The target is a LexA repressor DNA-binding domain-containing protein from an unclassified Corallococcus.

Target sequence: MSCRPPPENGPSGGAPTQRQQEVLAYVYSYRQANGLAPTAREVCERFGFSSTAAAADYFERLEQHRLLRRLPNVHRGLLITESGEALANAYLREHPEVLNG

Starting minibinder sequence: MTLEEKKAELRRAAEEAFRKFKAGEWSMDDITSTKINLLMDAGGLRRQYGFSLQDYNEVLDVILAAFKDVMRRARALQ

Backbone model:
């Protein structure tokens, strides 16, 4: 049920949150290690999300920030943009623990 | 534009963010958002200016170092 409005703080158009950057960095590092993007289920397992809908919400926010794009109906269809690669690279330099899980 | 000109520009942007923070015009969130926007913009430097991979990585490092210093100085004023 999606009757509740989103919280007032954190409107669209602001800078990506640290958690959103963590998810982006994981998607990037996963692709670098495996040659393809993670599934939503794999993201949920990595971050402890209760459902793939939670992962999809993150992908939507990252897409709104132009950090990645979702290819409709494509298995593992997350494409990281030039901006997303730069931000993920920078995040990993400051937070190498993302690579270890 | 040369690599050194870009680095100088980025260092100036970080100091300007600090100046605005110190003047009470910007919050820590404004400094953080500026850092993030500059990192996202750096993603196109290879395509836009023909920077080598090494040059691109140096630009990322300059942004990170400059904003780390500015944010440390800003936190010290709180």
């Amino acid at each position: 049920m999606s009757c509740r409005p989103p919280p007032e703080n954190g409107p669209s158009g602001g800078a990506p949150t640290q958690r959103q950057q963590e998810v982006l960095a994981y998607v990037y590092s996963y692709r670098q290690a495996n040659g393809l993007a993670p599934t939503a289920r794999e993201v949920c397992e990595r971050f402890g999300f209760s459902s793939t809908a939670a992962a999809a919400d993150y992908f939507e926010r990252l897409e709104q920030h132009r950090l990645l794009r979702r290819l409709p109906n494509v298995h593992r269809g997350l494409l990281i943009t030039e901006s997303g690669e730069a931000l993920a690279n920078a995040y990993l330099r400051e937070h190498p623990e993302v690579l270890n899980g | 534009m040369t690599l050194e000109e870009k680095k100088a520009e980025l260092r100036r942007a970080a100091e300007e963010a600090f100046r605005k923070f110190k003047a009470g015009e910007w919050s820590m969130d404004d400094i953080t958002s500026t850092k993030i926007n500059l990192l996202m913009d750096a993603g196109g430097l290879r395509r836009q200016y023909g920077f080598s991979l090494q040059d691109y990585n140096e630009v990322l490092d300059v942004i990170l170092a400059a904003f780390k210093d500015v944010m440390r100085r800003a936190r010290a004023l709180q």

All structures and binding effects described here are computed predictions, not measurements.

## Round 1: G43 and L60

Relative to the starting design, G43→N with L60→Y greatly weakens the predicted association. The binder's G43 originally grazes target E82 and A86, while L60 lies against target R93. The variant has no reliable pose. Both substitutions add bulk and may crowd the target helix, but their effects cannot be separated.

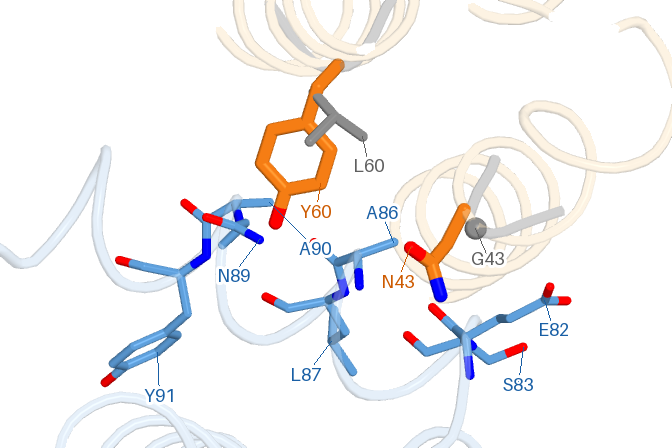
L60→Y and G43→N overlaid on the earlier pose near target E82, A86 and A90, with old side chains gray, new ones orange and target residues blue. Each close-up shows one of several predicted models, with close polar atoms joined by dashes; the text follows the consensus of the predictions, so the two can differ.

## Round 2: S33

In the S33→I variant, predicted binding is weaker than in the working design, still the starting sequence. Serine, on the binder's second helix, only brushes target A15, whereas isoleucine packs against it. The added contact does not explain the decline.

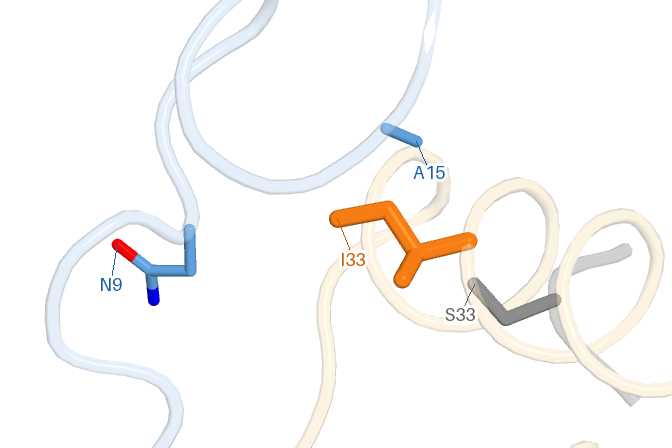
S33→I beside target N9 and A15.

## Round 3: L39 and R47

Our model suggests that L39→Y with R47→K severely hinders recognition. In the working design, L39 rests on target L87 and A90, and R47 forms a salt bridge with target E82. The variant cannot be placed with confidence. Tyrosine may be too large for this hydrophobic patch, or lysine, though still positive, may replace arginine poorly.

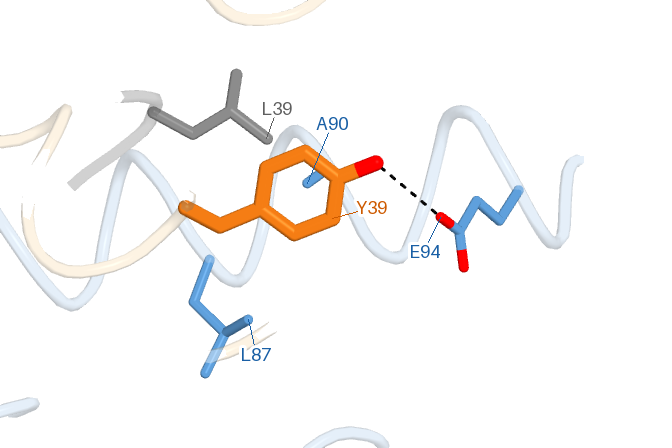
L39→Y with target L87, A90 and E94.

## Round 4: D55

Relative to the working design, D55→E strengthens the predicted association. This position on the binder's third helix makes no lasting target contact with either residue, so contacts do not account for the gain. Glutamate keeps the charge and generally favors helices more than aspartate, which might help indirectly. The variant becomes the working design.

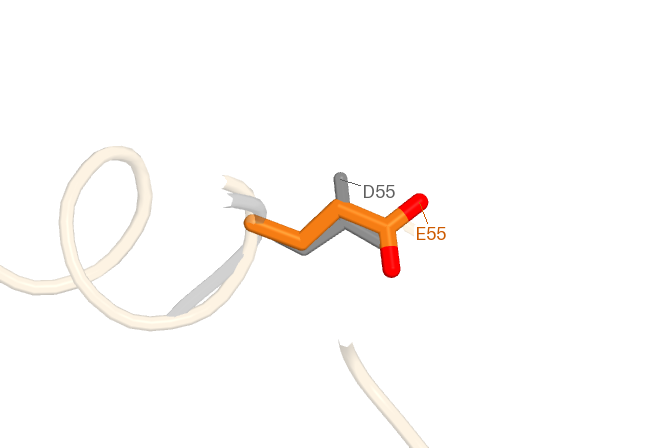
D55→E, with the old binder overlaid on the new pose and no target residue near enough to draw.

## Round 5: T34 and N37

With T34→I and N37→T, modelled binding is much weaker than in the working design. Both original residues, on the binder's second helix, lightly touch target P11. No dependable pose emerges for the variant, and such faint contacts offer little explanation.

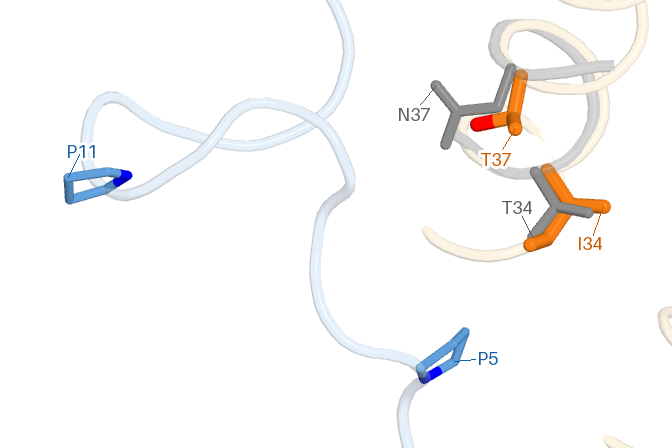
T34→I and N37→T near target P5 and P11.

## Round 6: W26 and K35

Our model suggests that W26→F with K35→Y strongly impairs recognition. The binder's loop residue W26 lies against target P11, and K35 pairs with target E94. The variant's placement is uncertain. Phenylalanine offers proline a smaller ring, and tyrosine cannot form a salt bridge, so either could contribute.

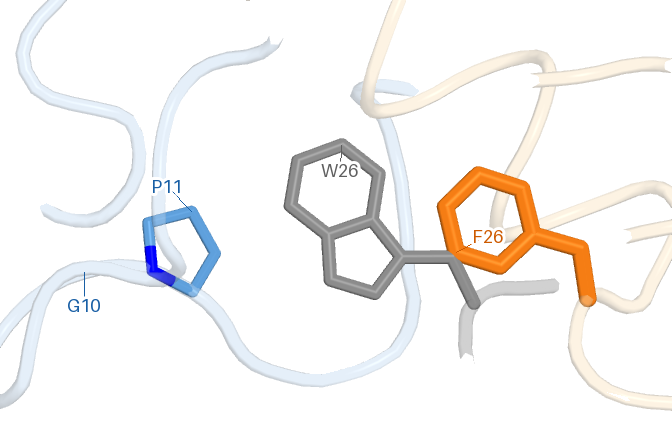
W26→F beside target G10 and P11.

## Round 7: A13

Relative to the working design, A13→F weakens the predicted association. Alanine, on the binder's first helix, has no persistent target contact, whereas phenylalanine reaches target C3, R4 and P5. This N-terminal stretch may be flexible and costly to pin down, although the contacts alone do not explain the loss.

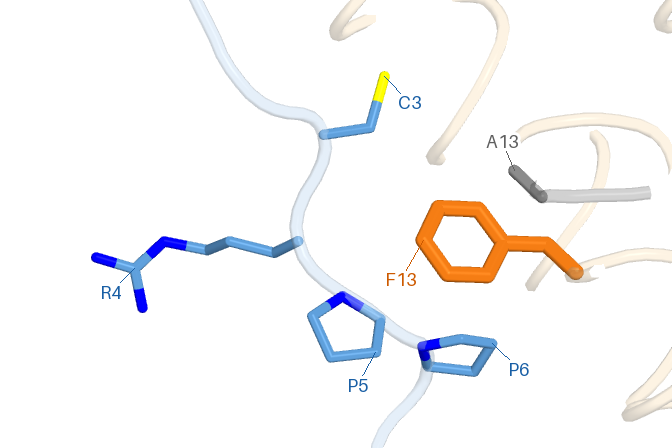
A13→F with target C3, R4, P5 and P6.

## Round 8: F18 and N37

In the variant carrying F18→L and N37→Y, predicted binding is much stronger than in the working design. Binder position 18 has no steady target contact before or after. Where N37 skims target P11, Y37 packs against target A15 and hydrogen-bonds to its backbone. The pose shifts: the binder's M40 gains contact with target P16, while its W26 and D30 leave P11 and D30 loses a hydrogen bond to the target's S12 backbone.

Tyrosine's ring and hydroxyl plausibly suit a loop offering both a small nonpolar side chain and exposed backbone, though F18→L may share the credit. Both substitutions enter the working design.

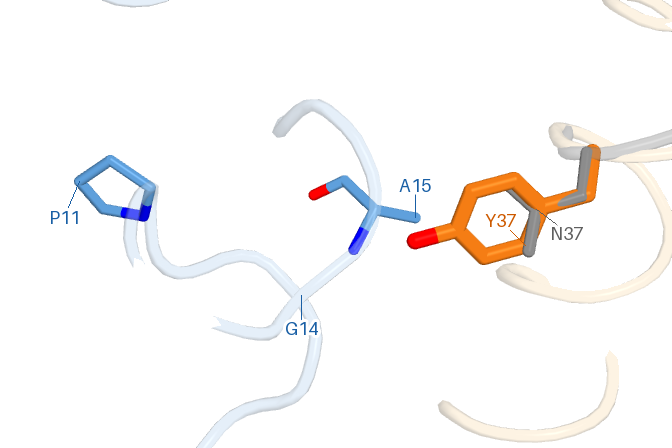
N37→Y with target P11, G14 and A15.

## Round 9: I36 and N57

Our model suggests that I36→T with N57→S hinders recognition. The binder's I36 nestles among target A15, P16, Q21 and L87; the smaller, more polar threonine keeps these contacts except Q21. S57 preserves asparagine's hydrogen bonding to target R93 but not its packing, and binder M40 no longer packs on target S83. The decline may reflect looser packing at either site.

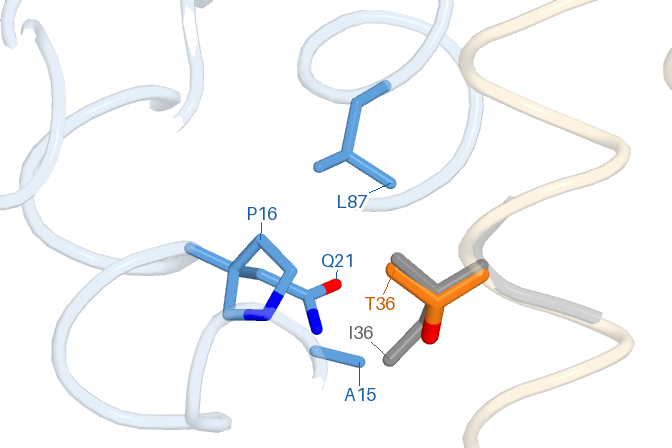
I36→T among target A15, P16, Q21 and L87.

## Round 10: D30 and I36

Relative to the working design, D30→A with I36→F weakens the predicted association. The binder's A30 touches target G10, where aspartate has no stable contact, and F36 loses target Q21. The pose shifts, bringing binder W26 onto target G10 and P11 and binder Y37 onto P11. Meanwhile, Y37 stops packing on A15, and binder M40 leaves target P16 and L87. Contacts nearer the target's N terminus seem a poor exchange for this central packing.

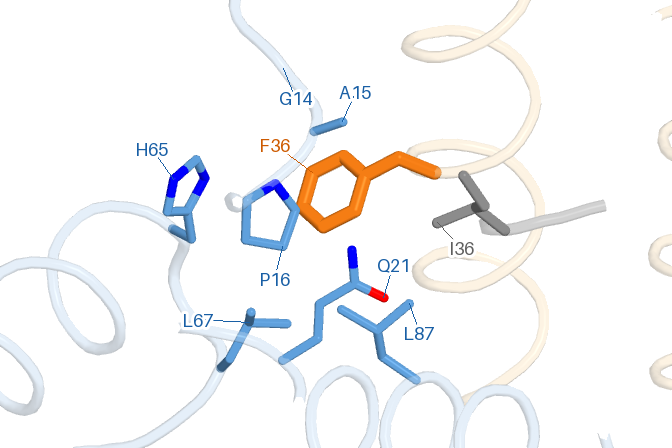
I36→F among target A15, P16, Q21 and L87.

## Round 11: I36

In the I36→V variant, computed binding is weaker than in the working design. Valine retains target A15, P16 and L87 but misses Q21, and binder M40 again loses its packing on target S83. This lone substitution preserves hydrophobicity and branching, suggesting that isoleucine's extra reach matters. The threonine and phenylalanine variants also lack the Q21 contact, consistent with a need for a particular shape.

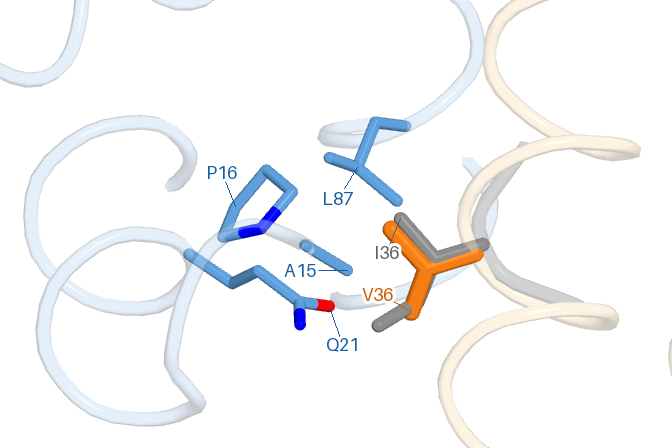
I36→V among target A15, P16, Q21 and L87.

## Round 12: D29

Our model suggests that D29→N leaves recognition essentially unaffected. Neither residue, on the binder's second helix, holds a steady target contact, so the charge here appears dispensable. The working design keeps D29.

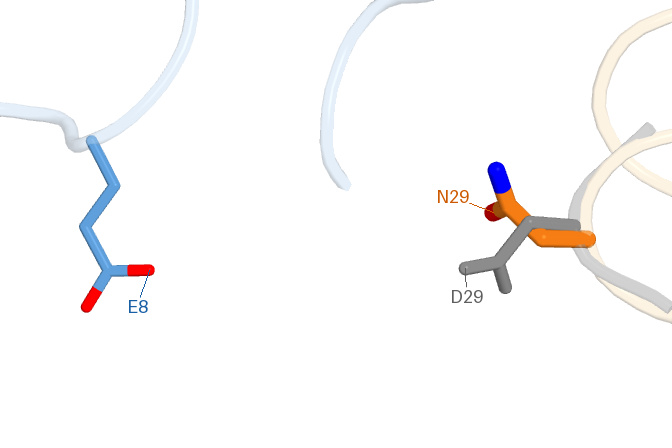
D29→N near target E8.

## Round 13: Y37 and L64

Relative to the working design, Y37→F with L64→K sharply weakens the predicted association, leaving no trustworthy pose. Phenylalanine lacks the hydroxyl that presumably bonds the binder's Y37 to the target's A15 backbone. Lysine introduces a charge where leucine covers target A90, R93 and E94. Either change could be responsible.

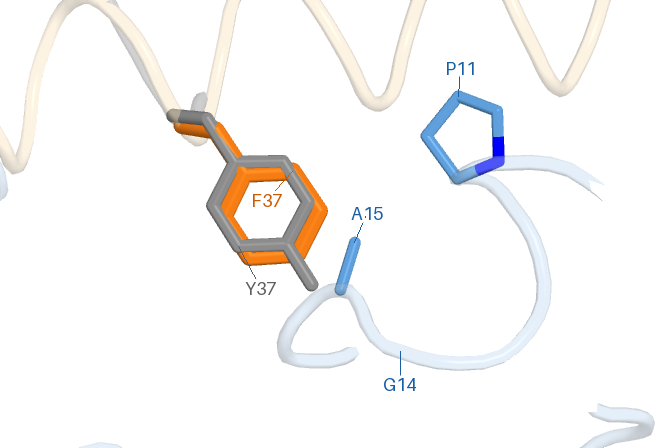
Y37→F with target P11, G14 and A15.

## Round 14: S33 and D61

With S33→Y and D61→W, predicted binding is far weaker than in the working design, and the pose is unresolved. The binder's S33 only grazes target A15, while D61 forms a salt bridge with target R93 that tryptophan cannot make. Losing that pairing may matter, but round 2 suggests that a larger residue at 33 can also be unfavorable.

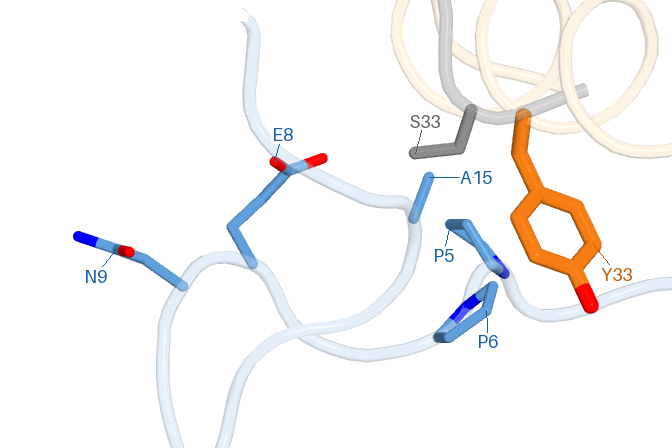
S33→Y near target P5, P6, E8, N9 and A15.

## Round 15: L39 and M40

Our model suggests that L39→V with M40→T severely hinders recognition. The binder's L39 covers target L87 and A90, while M40 spans target P16, L67, S83 and L87 and bonds through its backbone to S83. No convincing pose is found for the variant. Both replacements are shorter and β-branched, and may underfill this largely nonpolar surface or destabilize the binder's helix.

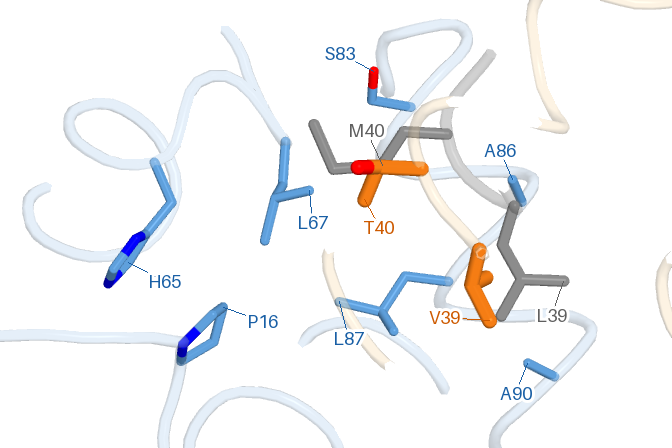
M40→T and L39→V with target P16, L67, S83, L87 and A90.

## Round 16: N57

Relative to the working design, N57→E greatly weakens the predicted association. The binder's asparagine packs against target R93 and hydrogen-bonds to it through both side chain and backbone. Glutamate makes only glancing contact, despite its complementary charge. Since the shorter serine preserves the hydrogen bonding, geometry appears to matter more here than charge.

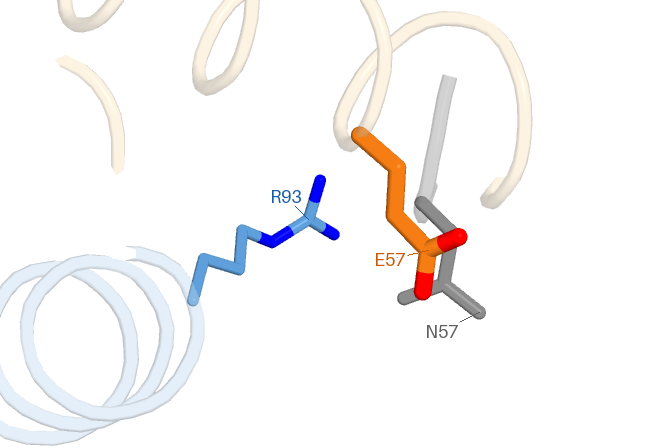
N57→E beside target R93.

## The final design and the target's preferences

The best design overall is that of round 8, carrying D55→E, F18→L and N37→Y. It has a confidently modelled interface and is predicted to bind far better than the starting design.

Final sequence: MTLEEKKAELRRAAEEALRKFKAGEWSMDDITSTKIYLLMDAGGLRRQYGFSLQEYNEVLDVILAAFKDVMRRARALQ

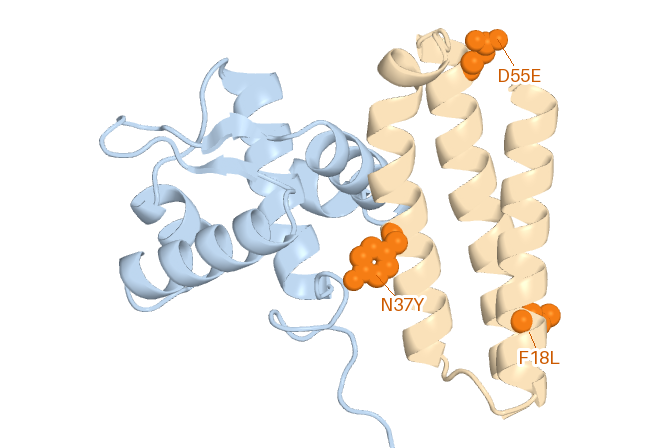
The final complex, with the target pale blue, the binder pale orange and side chains that differ from the start as orange spheres.

The predictions favor a hydrophobic center on the binder's second helix: isoleucine at 36, leucine at 39 and methionine at 40, together covering target P16, L67, L87 and A90. Beside them, tyrosine at 37 engages the target's A15 and its backbone. On the third helix, Y56, L60 and L64 provide packing along target A86 to E94. Around this center, the favored design places positive residues at 35 and 47 opposite target E94 and E82, and holds target R93 with a compact, neutral asparagine at 57 and an acidic residue at 61.

The predictions disfavor shortening I36, placing glutamate at 57, and adding hydrophobic bulk at 13 or 33 merely to gain contact with the target's N-terminal region. Variants that resize the other central residues or remove a salt bridge also fare poorly, although those changes come in pairs, leaving the need for each individual side chain an inference.